Side-chain replacements in a minibinder for a DUF7669 protein

The target is a DUF7669 domain-containing protein from Bacillales.

Target sequence: MNTVTPKRKETCREEILNTAKSIVKEKQLNEFSIGEVLSYMKKNDTTFSSSTISTHISSRCCINSPNHHAVTYSDFERIRAGVYRLLNI

Starting binder sequence: NVDDAFDEFLKLFDNGADIEEAKKVLKKFLKENGINLDLILNKMAQVKKEDPDKADDAAYVIIDVLADEDEDIADAFVQYFYYDEDEKR

Co-folded model of the target and the binder:
Amino acid sequence: MNTVTPKRKETCREEILNTAKSIVKEKQLNEFSIGEVLSYMKKNDTTFSSSTISTHISSRCCINSPNHHAVTYSDFERIRAGVYRLLNI
Amino acid sequence: NVDDAFDEFLKLFDNGADIEEAKKVLKKFLKENGINLDLILNKMAQVKKEDPDKADDAAYVIIDVLADEDEDIADAFVQYFYYDEDEKR
Repeated sequence: MNTVTPKRKETCREEILNTAKSIVKEKQLNEFSIGEVLSYMKKNDTTFSSSTISTHISSRCCINSPNHHAVTYSDFERIRAGVYRLLNI
Repeated sequence: NVDDAFDEFLKLFDNGADIEEAKKVLKKFLKENGINLDLILNKMAQVKKEDPDKADDAAYVIIDVLADEDEDIADAFVQYFYYDEDEKR
């Protein structure tokens, strides 16, 4: 009986958040782009699609998204086109 | 004319588009004309150069609508639109 049921894997939001934190720490600057997150997550073999990741960053997890009805979390703020910051360092 | 029809979609973002109306317009465009990723990417690259905020707003709608049709095409759009623009060398 060596069957192991995975307990829980990270959600897309959680993986994005951890990625953004790593990027900000490496840059020593609280700014990141969707492209940087996509590259980082691809290098770490993410199972989430690029379209899912990008729409999480630009809408679901972005407090000032123009698509305010989709905003669910206050993880990020868009500070200029394509560039975001972490709200909770 | 397919080119002109896509330009009509993009004009919705000149004055702060209603996101749900923009989705309906793009869905109709795709139903009538099919998916031409090269056209969409070329148009969006130009918008990004001229008006980055407009490009960001339009890209969200494009990704969301394309993902409902074919996630692989949405992922291709995301890859080229965000990843290649400043980092292609």

Every structure and binding outcome here is a computed prediction, and nothing has been measured.

1. With the starting binder as the baseline, Ile63→Phe in helix 4 and Asp75→Val in helix 5 bring a large predicted loss. In the baseline, Ile63 rests against the target's Ser51 and Thr55, while Asp75 hydrogen-bonds to the backbone of target Ser50 and Ser51 and to the Ser51 side chain. The variant has no reliable placement on the target. Valine cannot accept those bonds, and phenylalanine may crowd the small polar residues, so either replacement could be responsible.

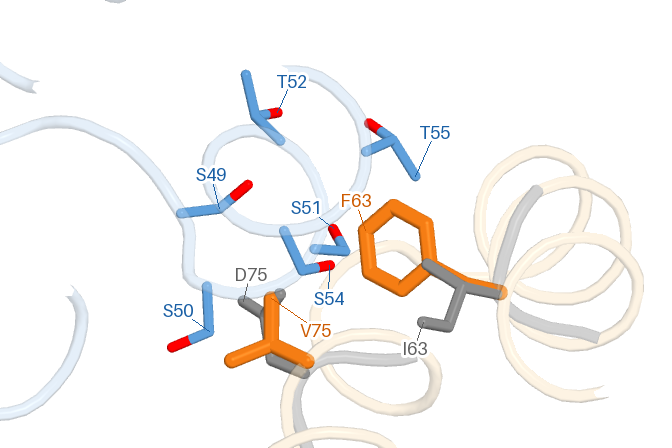
Ile63→Phe and Asp75→Val overlaid on the baseline pose near target Ser50, Ser51 and Thr55, with old side chains gray, new ones orange and target residues blue. Here and below, any dashes link polar atoms that lie close in one sampled model; the discussion ignores those that don't recur across predictions.

2. Ile63→Thr and Gln79→Glu, in helices 4 and 5, are predicted to improve binding. Thr63 keeps the contacts with target Ser51 and Thr55, using a smaller side chain whose hydroxyl may suit these neighbors. Gln79 only grazed target Lys42, whereas Glu79 lies against target Ser50 and hydrogen-bonds to it. Binder Asp57 also gains contact with target Pro66. The replacements share the credit, and both enter the baseline.

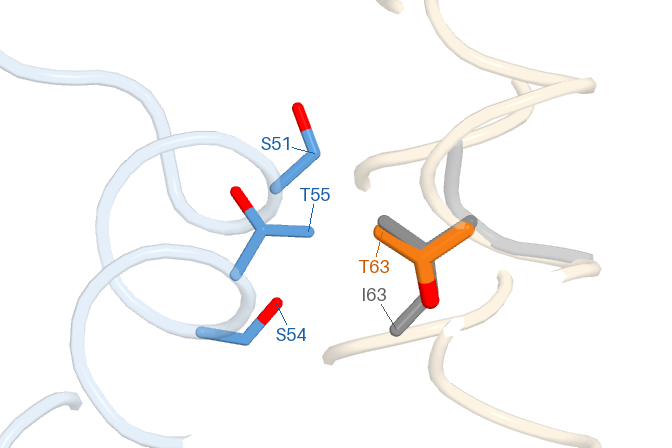
Ile63→Thr beside target Ser51, Ser54 and Thr55.

3. Arg89→Asn, in the loop ending the binder, leaves the ranking about the same. Neither side chain holds a lasting contact with the target, which probably explains why removing the charge matters so little. The baseline keeps Arg89.

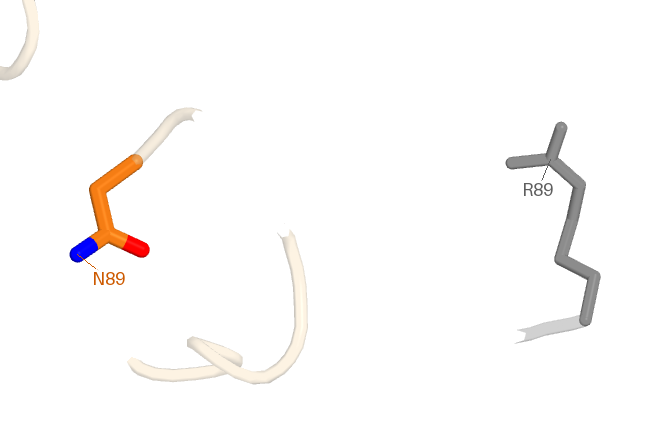
Arg89→Asn, with the old binder overlaid on the new pose and no target residue close enough to draw.

4. With Tyr60→Gln and Ala67→Met, both in helix 4, predicted affinity rises. Tyr60 lay across target Thr55, Ser59 and Asn67 and hydrogen-bonded to that asparagine; the slimmer Gln60 meets target Ser58 instead. Ala67 hardly reached target Ser51, but methionine is long enough to settle against it. The pair comes out ahead even though binder Asp57 leaves target Pro66 and binder Glu71 fits less closely against target Ser49. Their separate effects are unknown, and both are carried forward.

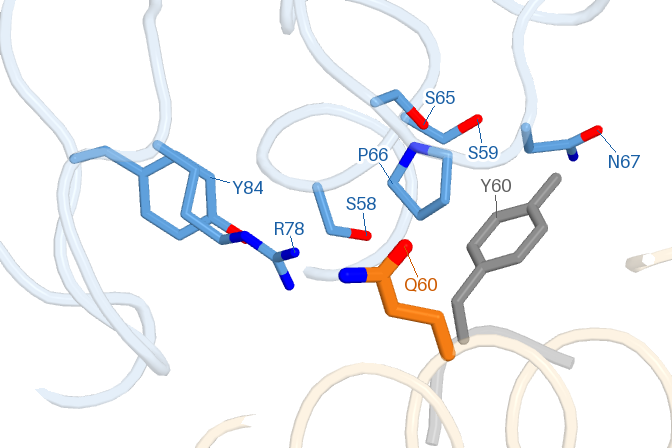
Tyr60→Gln among target Ser58, Ser59, Pro66 and Asn67.

5. Asp56→Lys in helix 4, together with Glu79→Asp in helix 5, ranks far worse. Asp56 forms a salt bridge with Arg78 on a target strand, touches target Ala81 and hydrogen-bonds to the backbone of target Gly82. Lysine would put a positive charge beside that arginine, while the shorter Asp79 might fall short of target Ser50. Charge repulsion is a plausible cause, but the variant yields no dependable complex to inspect. The baseline is unchanged.

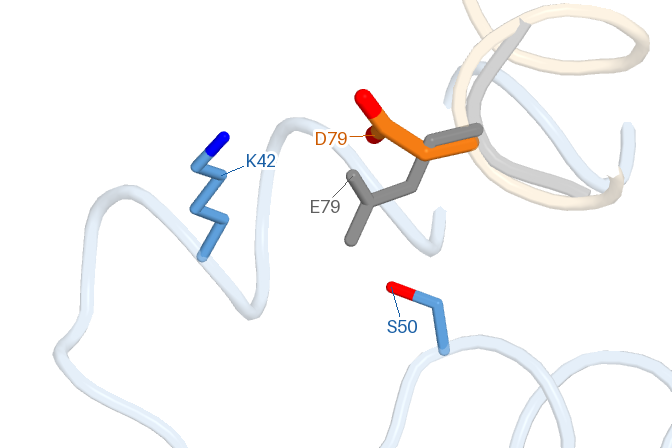
Glu79→Asp overlaid on the baseline pose near target Lys42 and Ser50.

6. Lys23→Arg in helix 2 and Glu71→Ala in helix 5 are expected to hurt considerably. Binder position 23 only brushes target Asn67 with either side chain. Glu71, however, hydrogen-bonds to Ser49 in a target loop, and alanine has neither the reach nor the polar group to do so. That missing bond is the likelier explanation, although the step does not isolate it. Neither replacement is kept.

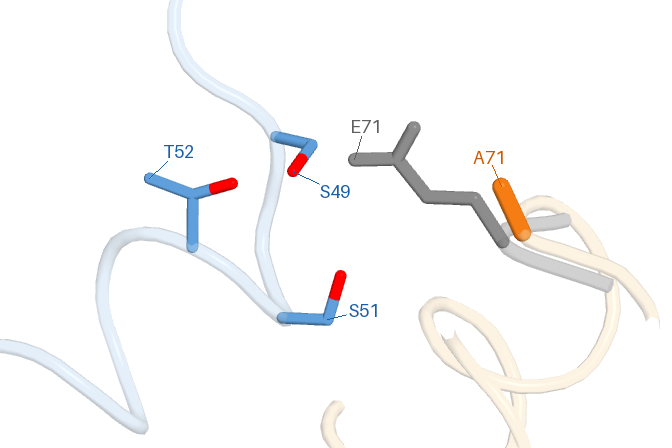
Glu71→Ala near target Ser49, Ser51 and Thr52.

7. Ile19→Phe, in helix 2, gives a predicted gain. Both side chains lie against Pro66 and Asn67 in a target loop, but an aromatic ring offers a broad, flat face that may fit the proline better. Binder Gln60 now also reaches Pro66, and binder Met67 reaches target Thr55, suggesting a snugger fit for helix 4. As the only replacement, Phe19 earns the credit and joins the baseline.

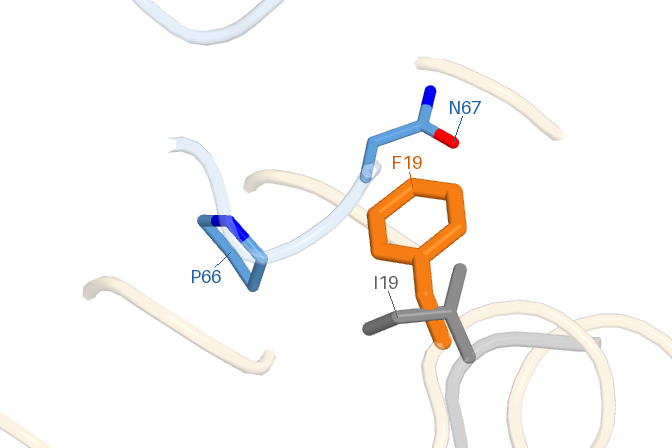
Ile19→Phe beside target Pro66 and Asn67.

8. Predicted affinity falls steeply with Glu71→Pro in helix 5. The hydrogen bond to target Ser49 disappears, and binder Gln60 and Met67 lose their new contacts with target Pro66 and Thr55. Proline can distort a helix, which may contribute. Still, alanine in step 6 also removed this bond and accompanied a large predicted loss, so the simplest shared explanation is that Ser49 needs its partner. Glu71 stays.

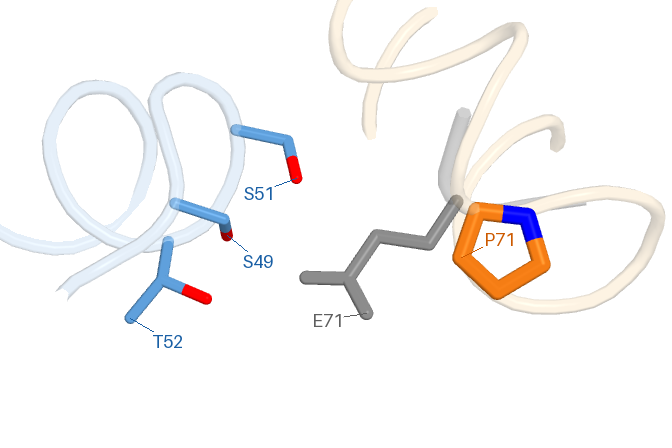
Glu71→Pro near target Ser49, Ser51 and Thr52.

9. Lys24→Arg in helix 2 and Asp51→Asn in a binder loop make little predicted difference. Neither position engages the target consistently, before or after. A salt bridge that the baseline now shows between binder Glu79 and target Lys42 is absent from the variant, a hint that it contributes little. The baseline stands.

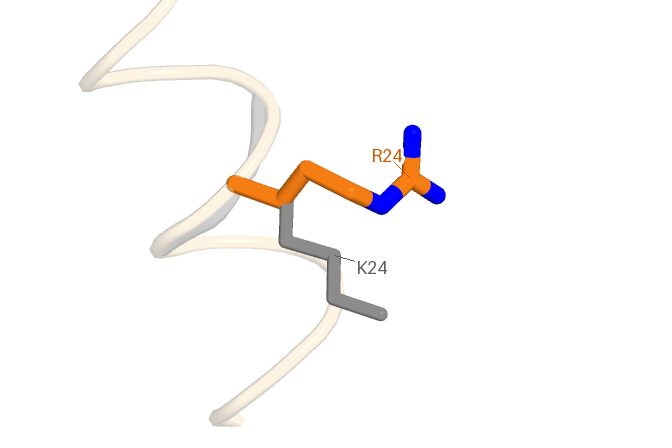
Lys24→Arg, with no target residue close enough to draw.

10. Asp57→Gly in helix 4 and Ala74→Glu in helix 5 are predicted to impair binding severely. Asp57 joins its neighbor Asp56 in pairing with target Arg78; glycine removes that charge and tends to destabilize helices. Ala74 sits just at the edge of target Ser51, where a long, charged side chain may not fit. No trustworthy binding arrangement emerges, so these explanations remain open, and both replacements are dropped.

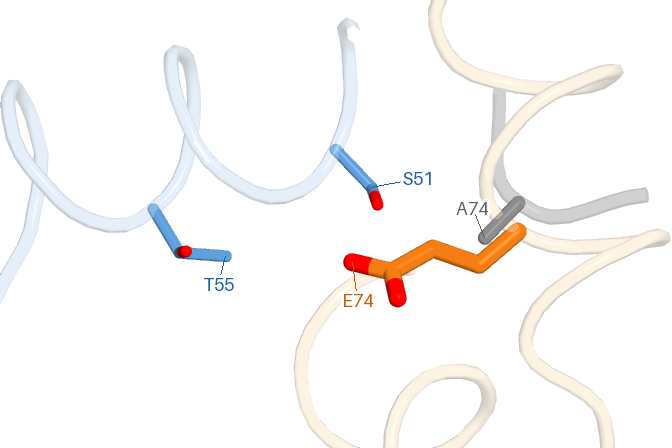
Ala74→Glu near target Ser51 and Thr55.

11. For Asp53→Asn and Asp56→Leu, both in helix 4, the result is a large predicted loss. Asn53 makes fuller contact with target Ala81, and Leu56 rests on target Ala81 and Gly82, but the Asp56 salt bridge to target Arg78 and hydrogen bond to Gly82 are gone. Elsewhere, binder Gln60 bonds to the backbone of target Ser58 and binder Tyr82 meets target Leu38, while the Glu79 bridge lapses. Read with step 5, this suggests that added surface contact cannot substitute for the acid at position 56, though each step includes another replacement. The baseline retains both aspartates.

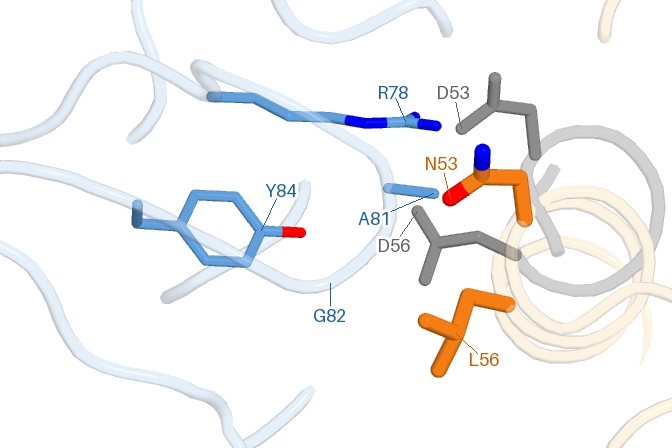
Asp53→Asn and Asp56→Leu near target Arg78, Ala81 and Gly82.

12. Ile35→Val, in a binder loop, ranks about level with the baseline. Both side chains lack a stable target contact. Binder Asp86 picks up contact with target Glu36 and binder Glu79 loses its bridge to target Lys42, shifts that the trimmed side chain does not directly explain. Ile35 remains.

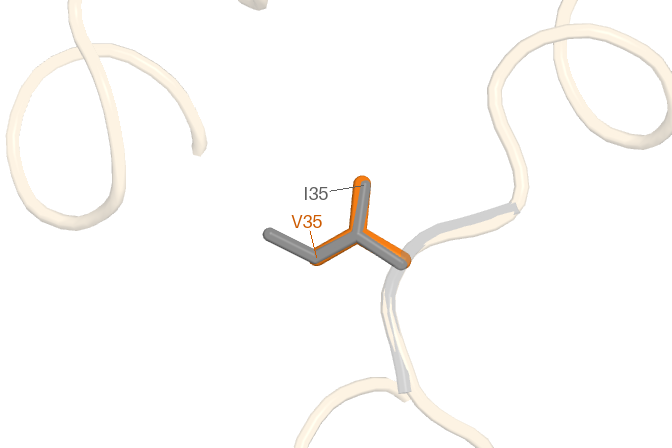
Ile35→Val, with no target residue close enough to draw.

13. Glu79→Leu in helix 5 leaves predicted affinity essentially unchanged. Leucine gives up the salt bridge to target Lys42 and the hydrogen bond to target Ser50, yet still lies against that serine. Binder Asp75 gains hydrogen bonds to Ser50, which may compensate. A negative charge therefore appears optional at position 79, though the baseline keeps glutamate.

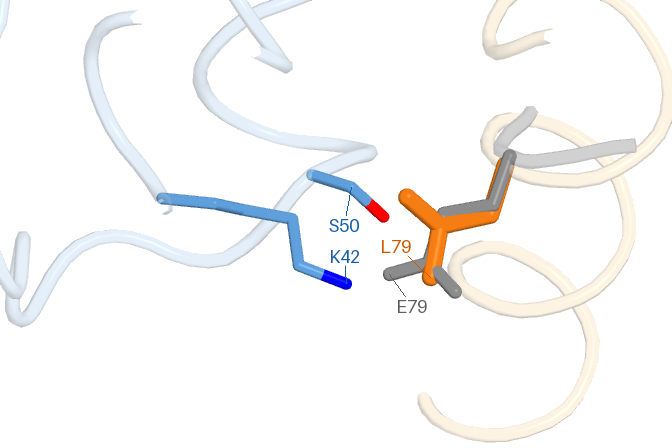
Glu79→Leu beside target Lys42 and Ser50.

14. Glu79→Arg, at the same position, ranks worse. Arginine loses the polar bonds of glutamate and, unlike leucine, scarcely contacts target Ser50. Binder Glu87 takes over the pairing with target Lys42, while binder Glu71 loses its bond to target Ser49. Since leucine is tolerated, the trouble is probably the positive charge near Lys42 or the looser fit around these serines. The replacement is discarded.

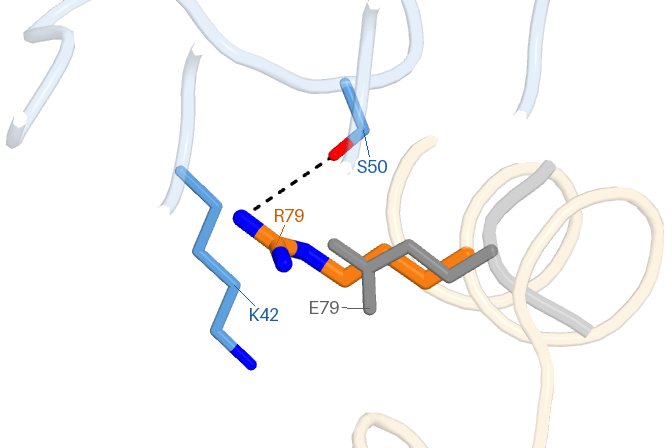
Glu79→Arg beside target Lys42 and Ser50.

15. Gln60→Ile and Met67→Glu, both in helix 4, produce no clear predicted change. Ile60 touches target Ser58 and Pro66 just as glutamine does. Glu67 loses target Thr55 but stays against target Ser51 and adds a hydrogen bond to it. Both positions seem to accept polar or nonpolar side chains, unless opposing effects cancel. The baseline keeps Gln60 and Met67.

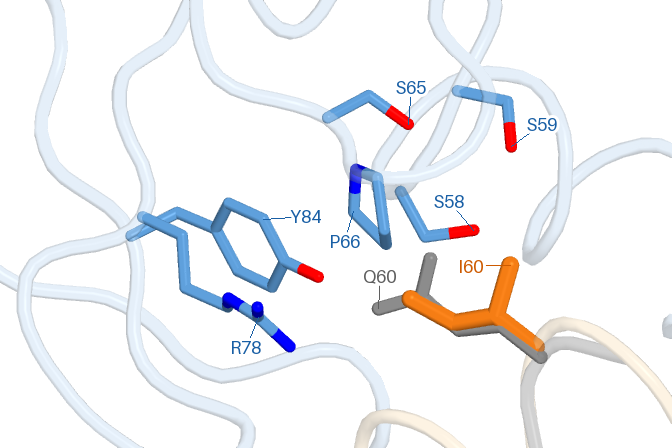
Gln60→Ile among target Ser58, Ser59 and Pro66.

16. Pro52→Ile in helix 4 and Asp75→His in helix 5 rank much worse. Pro52 has only marginal contact with target Ala81, though it may help shape the start of its helix. Asp75 sits against target Ser50 and bonds to the backbone and side chain of target Ser51, a role a bulkier, mostly neutral histidine would struggle to fill. As in step 1, the variant finds no convincing position on the target. This implicates Asp75 without isolating it, and neither replacement is kept.

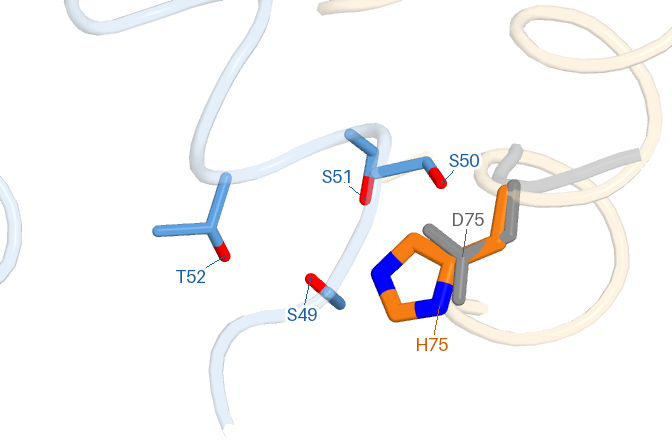
Asp75→His overlaid on the baseline pose near target Ser49, Ser50 and Ser51.

The best design is the baseline reached in step 7, carrying Ile19→Phe, Tyr60→Gln, Ile63→Thr, Ala67→Met and Gln79→Glu. It ranks far better than the starting binder, and its interface is predicted with confidence.

Final binder sequence: NVDDAFDEFLKLFDNGADFEEAKKVLKKFLKENGINLDLILNKMAQVKKEDPDKADDAAQVITDVLMDEDEDIADAFVEYFYYDEDEKR

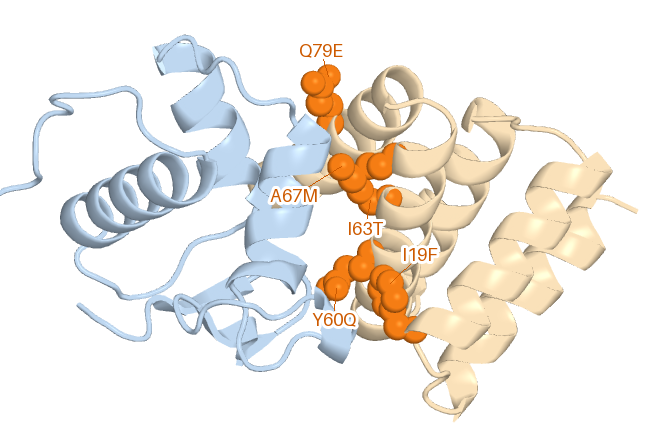
The whole final complex, with the target pale blue, the binder pale orange and side chains that differ from the start as orange spheres.

For this target, the predictions favor acidic binder side chains in two regions. Asp56 and Asp57 pair with target Arg78, while Glu71 and Asp75 hydrogen-bond to target Ser49 and Ser51. Every variant that removes one of these acids shows a large predicted loss, although only Glu71 is replaced on its own.

Around those anchors, the predictions favor an aromatic ring at binder position 19 against target Pro66 and Asn67. Binder positions 60, 63 and 67 do well with, respectively, a medium-sized side chain, a small polar one and one long enough to reach target Ser51, though the evidence comes from paired replacements. Binder position 79 accepts glutamate or leucine against target Ser50. Binder Val78, Tyr82 and Asp86 extend the interface along helix 5 but are untested, and the replacements at binder positions 24, 35, 51 and 89 offer no predicted gain.

The predictions argue against proline at binder position 71 and arginine at 79. More tentatively, they disfavor a positive charge facing target Arg78, bulky side chains at binder positions 63 and 74, and trading an anchoring acid for nonpolar contact.